# Mutating an antibody Fv against an actinomycete protein

The starting design was an antibody Fv modelled against the strands, loops and a helical patch of its target, an Actinomycetota protein whose gene often clusters with those for signal peptidase or RNase HII.

Target: MSAEDLEKYETEMELQLYREYRDVVGLFSYVIETERRFYLANEYKIEVRNTADGEVFFELSLRDAWVWDMFRPARFVKNVRVVTFKDVNVEELTKAEL

Starting design: VH: QVQLQESGPGLVKPSETLSLTCTVSGGSISSSNYRWGWIRQPPGKGLEWIGSISYSGSTYYNPSLKSRVTISVDTSKNQFSLKMNSMTAADTAVYYCARHYRKPVSDRIGLRVPFIDYWGQGTLVTVSS VL: QSALTQPPSVSGAPGQRVAISCTGSSASVAFKVAVHWYQQLPRTAPKLLIYGNNKRPSGVPDRFSGSQSGTSASLVITGLQPEDEADYFCQSREIFFRADVFGTGTKVTVL

Folding the sequences together gives this model.
């Protein structure tokens, strides 16, 4: 791991996570971003819900997904359910023209 | 209509912390359509994105600067702020605050890369003994 | 570092066409999402010129156009005018770092 890589990536694990991401990102149609991490997915559903006290939160159901997580043994996941009280951002990935 | 104005010191000593505030007028900072950001430009050079913050407090930082940058938002004052530690001569630049807009696709969920629709005037920060 | 690459300068006579490239790599995935363009006139703040690859905000002349294909984006100015002499920056996003990124900048000179 070069000195330049250490300045950009905090650990060897993060660098390896980036390399995996780079190799797989083209397989997915969407990036879904929460405060803590992002997900790649081919399908998503987002529902707005309320707690009993009226606080708004989001429930994400992602299908055919990849999870940005250094410590996860298997990052390809058929279904992911995510709950967050923070912003959710979805970006549609532009496919390369070939 | 919407206006962004940077305020803070124009001179910072090496190793000290830069603190800048951006005051937003003609519009509310509390909209989910926007992220509030900082960009800098060394004299005669290009633009470098520093980071941004959403109204809910989610932060996004340039990975090259992340270890020494903090961006915060104060919705009650309609302001957001930049704090940058350990300043050096290489940090001498014009600092811009900016409104990053993303077009909503549905209620609170935005699609695509935010673009900057309003820039502040910029404020020169010189790092010198 | 993962700046988007632009030519340092381009030039043209009034009325001519100039094109500015903005190039990332698929490894950085900078162009899997939209590209934006900003114009910076001398001693002023930048302003939005093109957003979403090819859309013009109100007040931007139709001689400015944008396109994106693969890992490359382009800004084209047709009918070049003296007031177009400025610096031009592309901007996109590095998804992995959740970070915006600017191009290296291109100075357009009108001869």

All structures and binding outcomes here were computed, not measured. Numbering runs sequentially along each chain.

VH R35 and VL R93 formed salt bridges with target E33, while VH S54 and S56 hydrogen-bonded to target D87. CDR-H3 paired with the backbone of target V90, and CDR-L1 with that of target T94. In CDR-L3, VL I95 and F96 covered a hydrophobic patch around target Y21.

Each design was compared with the best so far, the parent sequence, and only improvements were carried forward.

## VH R108Y + VL S28K

This pair was predicted to leave the Fv binding far less tightly. VH R108 had rested against target F58, and VL S28 had grazed target Y18. The variant had no reliable placement, and neither mutation could be blamed alone.

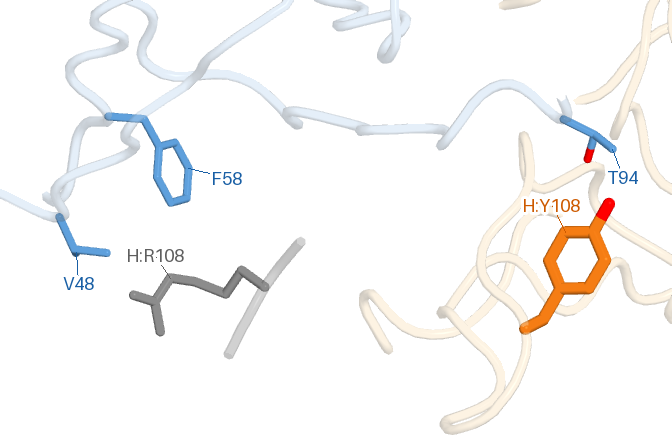
VH R108Y overlaid on the parent pose near target V48, F58 and T94, with the old side chain gray, the new one orange and target residues blue. Each close-up shows one of several predicted models, with close polar atoms joined by dashes; the text counts only contacts that most of the models share.

## VL F97L

F97L made predicted binding much weaker. This CDR-L3 phenylalanine had no consistent target contact, yet leucine left the docking uncertain. The contacts did not explain why.

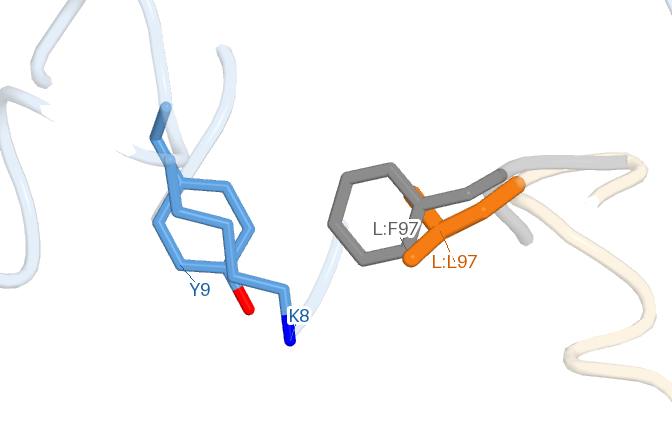
VL F97L on the parent pose, near target K8 and Y9.

## VH I109P + VL F31L

With these installed, the Fv was modelled as a superior binder, and both entered the parent sequence. VH I109 had packed against target I46, whereas proline met target Y30 and Y44. VL F31 had only brushed target T94, whereas leucine hydrogen-bonded to it through its backbone.

Target D87 gained a salt bridge with VH R35 but lost its hydrogen bonds to VH S54 and S56. Proline may have stiffened CDR-H3 against the aromatic rings, though neither mutation was tested alone.

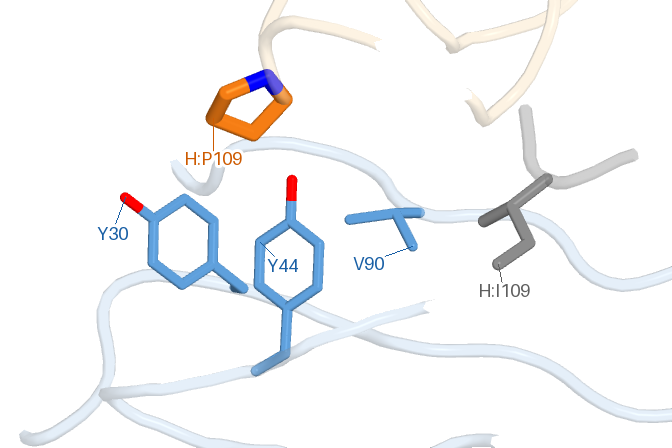
VH I109P in the new pose, with target Y30, Y44 and V90.

## VH Y60R + VH D107V

Binding was expected to fall sharply relative to the parent sequence. VH Y60 had leaned on target E33, while VH D107 had hardly reached target Y44. Arginine might seem a natural partner for glutamate, but no convincing complex emerged for the pair.

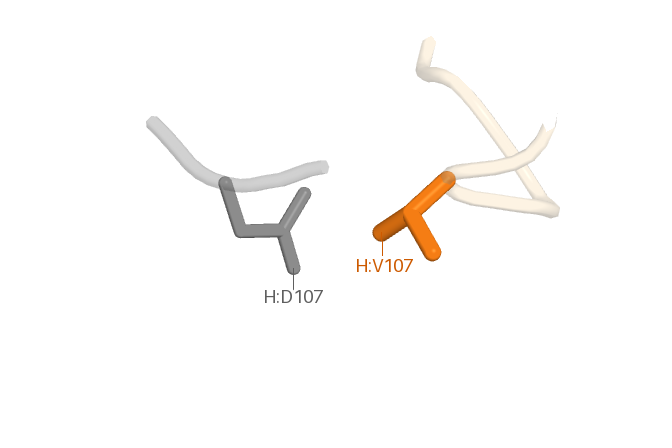
VH D107V on the parent pose, with no target residue close enough to draw.

## VL R93S

R93S left the modelled Fv binding far less tightly. The arginine had formed salt bridges with target E33 and E91, and without it the Fv found no dependable pose. Short, neutral serine presumably could neither span those carboxylates nor offset their charge.

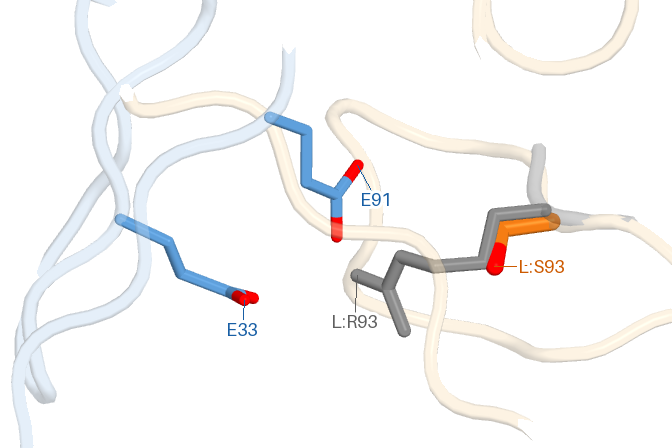
VL R93S on the parent pose, with target E33 and E91.

## VH S58P

S58P made computed binding much weaker. Serine had sat against target E35, but the Fv now docked differently, with proline against target E4, E7 and K8. Proline restricts the backbone and lacks an amide hydrogen, so it may have distorted CDR-H2.

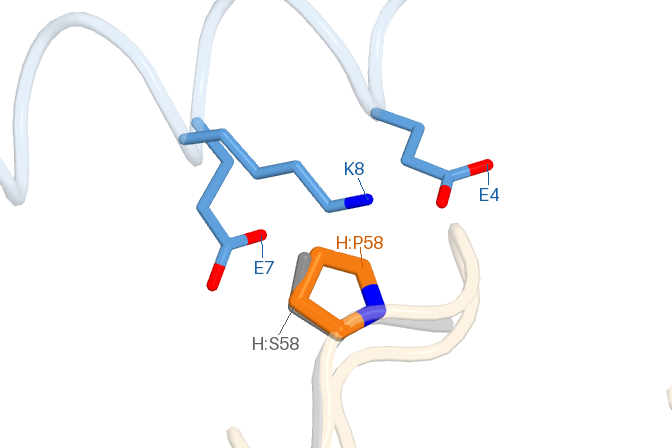
VH S58P in the new pose, with target E4, E7 and K8.

## VL S28F

With S28F installed, the Fv was predicted to be an inferior binder. Serine had made no lasting contact, and phenylalanine merely skimmed target Y18. VL A27 gained a backbone hydrogen bond to that tyrosine, but VH Y60 lost target E33 and VL I95 lost target V31. The ring apparently disturbed more packing than it supplied.

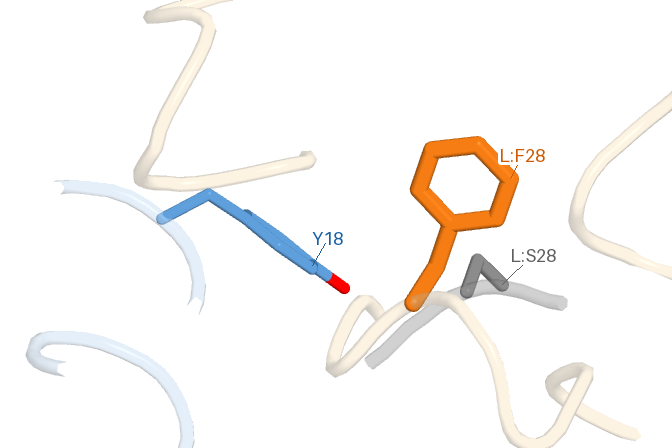
VL S28F beside target Y18.

## VL I95F + VL R98K

For this variant, binding was expected to drop steeply. VL I95 had nestled among target Y21, V31 and F38, while VL R98 had bound target E33 and the backbone of target T34 and E35. No trustworthy pose remained. Phenylalanine may have crowded the patch, or lysine may have failed to replace arginine's hydrogen bonds.

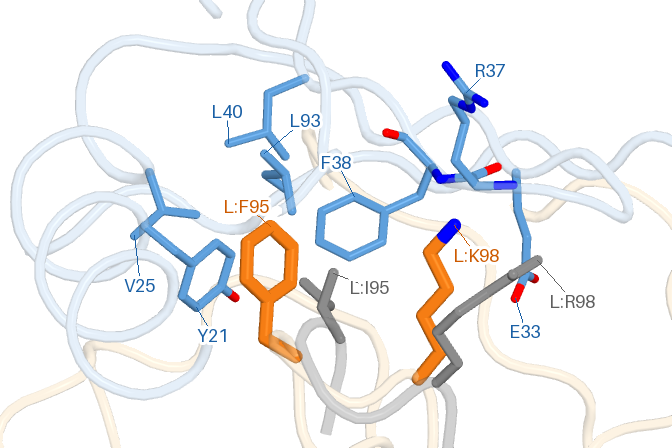
VL I95F + VL R98K on the parent pose, near target Y21, E33, R37 and F38.

## VL F97I

F97I was predicted to loosen binding. Phenylalanine had lightly touched target E14, and isoleucine held no regular contact. CDR-H3 gained backbone hydrogen bonds to target E91, but VH R35 lost its salt bridge to target E33. Since leucine also fared poorly, the aromatic ring may have helped shape CDR-L3.

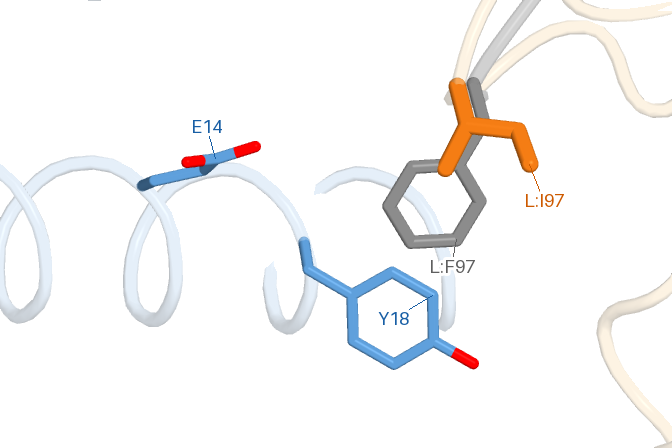
VL F97I near target E14 and Y18.

## VH R112Y

R112Y made predicted binding stronger and joined the parent sequence. Arginine had hydrogen-bonded to target Y44 and lain against target V90; tyrosine instead paired backbone to backbone with that valine. VH S54, S56 and S58 gained hydrogen bonds to target D87, although VH R102 lost its salt bridge there. The benefit seemed to come from better seating of the loops, more than from any contact by the ring.

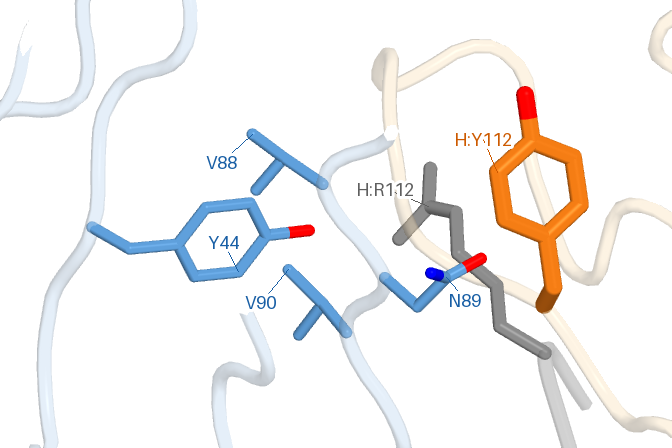
VH R112Y with target Y44, V88, N89 and V90.

## VH Y60E

Carrying Y60E, the Fv was modelled as a poorer binder. Tyrosine's packing against target E33 gave way to a negative charge beside that same glutamate. Repulsion was the likely cause, and VH R35, S54 and Y55 also lost interactions with target D87.

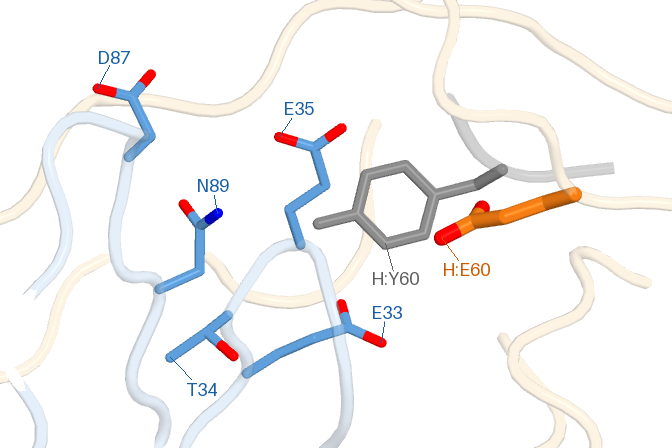
VH Y60E near target E33, E35 and D87.

## VH Y60R + VL R93N

Binding was expected to sink far below that of the parent sequence. VH Y60 had contacted target E33, and VL R93 had bridged target E33 and E91; the variant could not be placed with confidence. Losing those salt bridges might have sufficed, as VL R93S suggested, but VH Y60R was never tested alone.

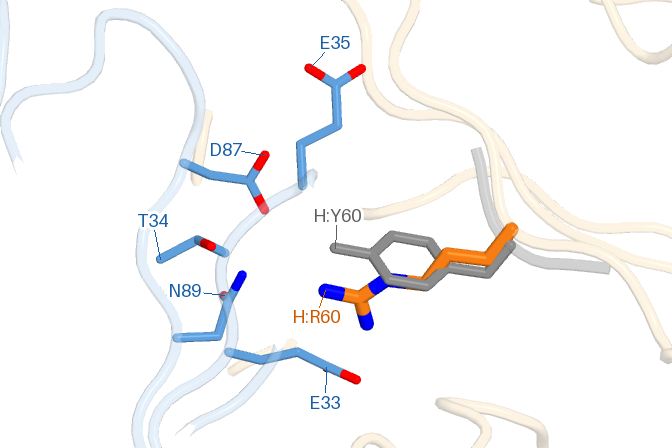
VH Y60R on the parent pose, near target E33, E35 and D87.

## VH G110E + VL V29F

In the prediction, this pair left the Fv binding about as tightly, so it was not kept. VH G110 had grazed target I46 and V90, while glutamate packed against and hydrogen-bonded to target Y44. VL V29's faint contacts with target Y18 and Y21 disappeared with phenylalanine, and VH L111 gained target Y44 but lost E91. Gains and losses may have cancelled.

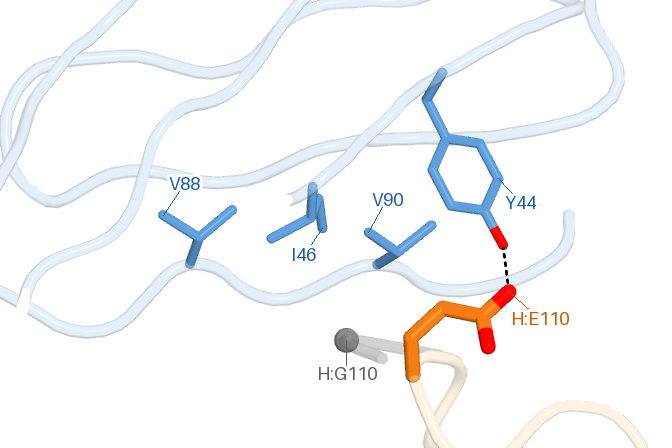
VH G110E with target Y44, I46, V88 and V90.

## VL R98D

R98D made modelled binding far weaker. Arginine had paired with target E33, hydrogen-bonded to the backbone of target T34, E35 and R36, and packed against target R37, F38 and W68. With aspartate, no clear binding mode emerged, plausibly because it is short, cannot donate those hydrogen bonds and repels glutamate.

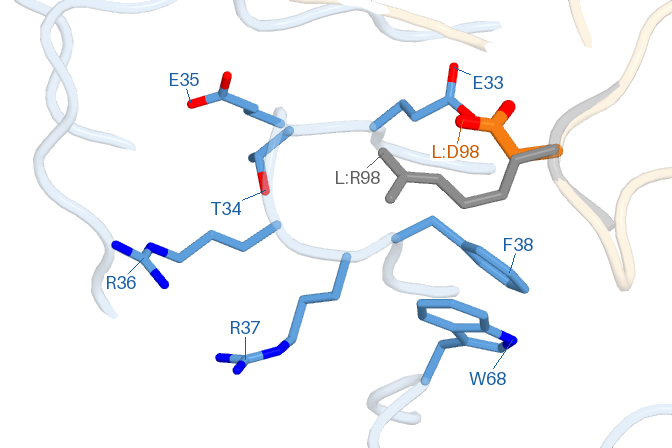
VL R98D on the parent pose, with target E33 through F38 and W68.

## VH G57S

With G57S installed, the Fv was predicted to be a roughly equivalent binder, and glycine stayed. Glycine had brushed target E35 and K86, and serine brushed only E35. This peripheral spot apparently had room for a small side chain but little use for it.

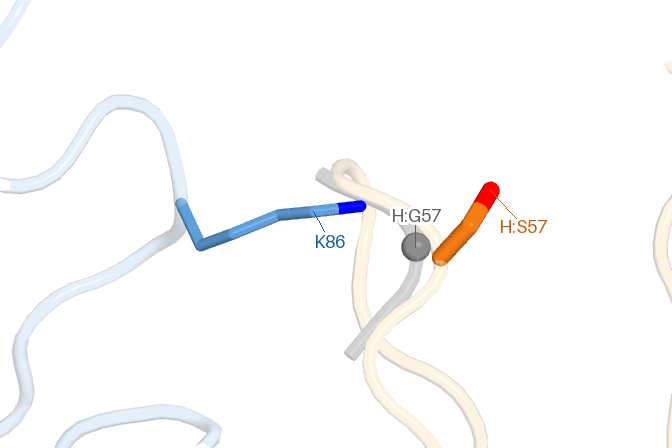
VH G57S beside target K86.

## VL R98Y

Here binding was expected to decrease greatly. Tyrosine lay against target E33 and still hydrogen-bonded to the target T34 backbone, but lost arginine's salt bridge and the rest of its network. The Fv shifted, giving up VH contacts with target K86 and D87. Bulk and a hydroxyl seemed poor substitutes for a charged guanidinium group.

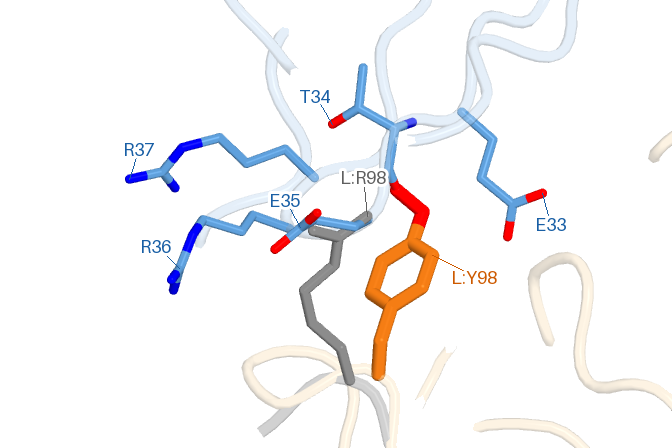
VL R98Y in the new pose, with target E33 through R37.

## VH L111W + VL K32G

These mutations left the computed complex less tightly bound. VH L111 had packed against target Y30, V90 and E91; tryptophan instead met target N89 and paired with the V90 backbone. VL K32's backbone hydrogen bond to target T94 gave way to glancing contacts. Glycine's flexibility or tryptophan's bulk could have been responsible.

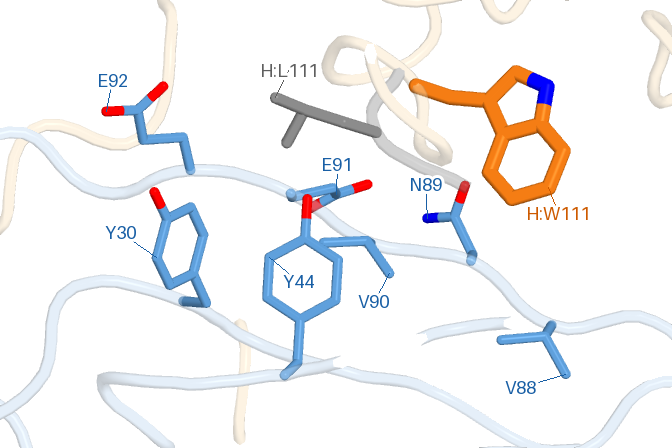
VH L111W near target Y30, N89, V90 and E91.

## The design with VH I109P + VH R112Y + VL F31L

The best design carried these three mutations. It was predicted to bind far better than the start, with a confidently modelled interface.

Final sequence: VH: QVQLQESGPGLVKPSETLSLTCTVSGGSISSSNYRWGWIRQPPGKGLEWIGSISYSGSTYYNPSLKSRVTISVDTSKNQFSLKMNSMTAADTAVYYCARHYRKPVSDRPGLYVPFIDYWGQGTLVTVSS VL: QSALTQPPSVSGAPGQRVAISCTGSSASVALKVAVHWYQQLPRTAPKLLIYGNNKRPSGVPDRFSGSQSGTSASLVITGLQPEDEADYFCQSREIFFRADVFGTGTKVTVL

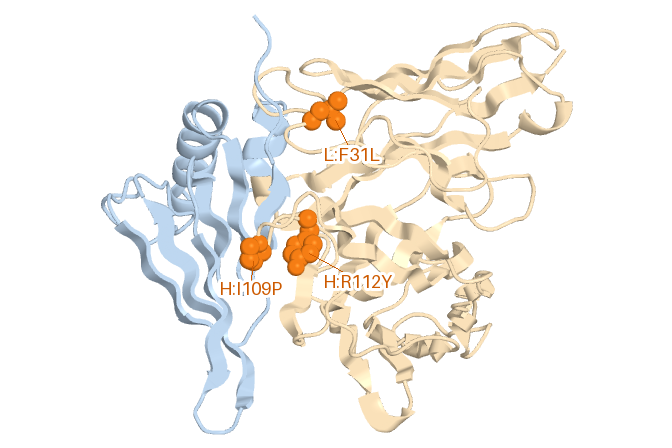
The final complex, with the target pale blue, the Fv pale orange and the mutated side chains as orange spheres.

## What this target wanted

Above all, the predictions favored arginine at VL 93 and VL 98, the first bridging target E33 and E91, the second holding target E33 and the neighboring loop backbone. Beside them, hydrophobic VL I95 and F96 covered the patch around target Y21. VL 97 did best as phenylalanine despite its sparse contacts.

On the VH side, the favored design surrounded target D87 with VH R35 and the small hydroxyl side chains of VH S54, S56 and S58, while VH Y60 packed against target E33. Backbone hydrogen bonds tied VH Y112 to target V90, and VL L31 and K32 to target T94. Proline at VH 109 and leucine at VL 31 were favored as a pair.

The predictions argued against replacing either CDR-L3 arginine, placing acids near target E33, putting proline at VH 58 or phenylalanine at VL 28, and trading the ring at VL 97 for an aliphatic side chain.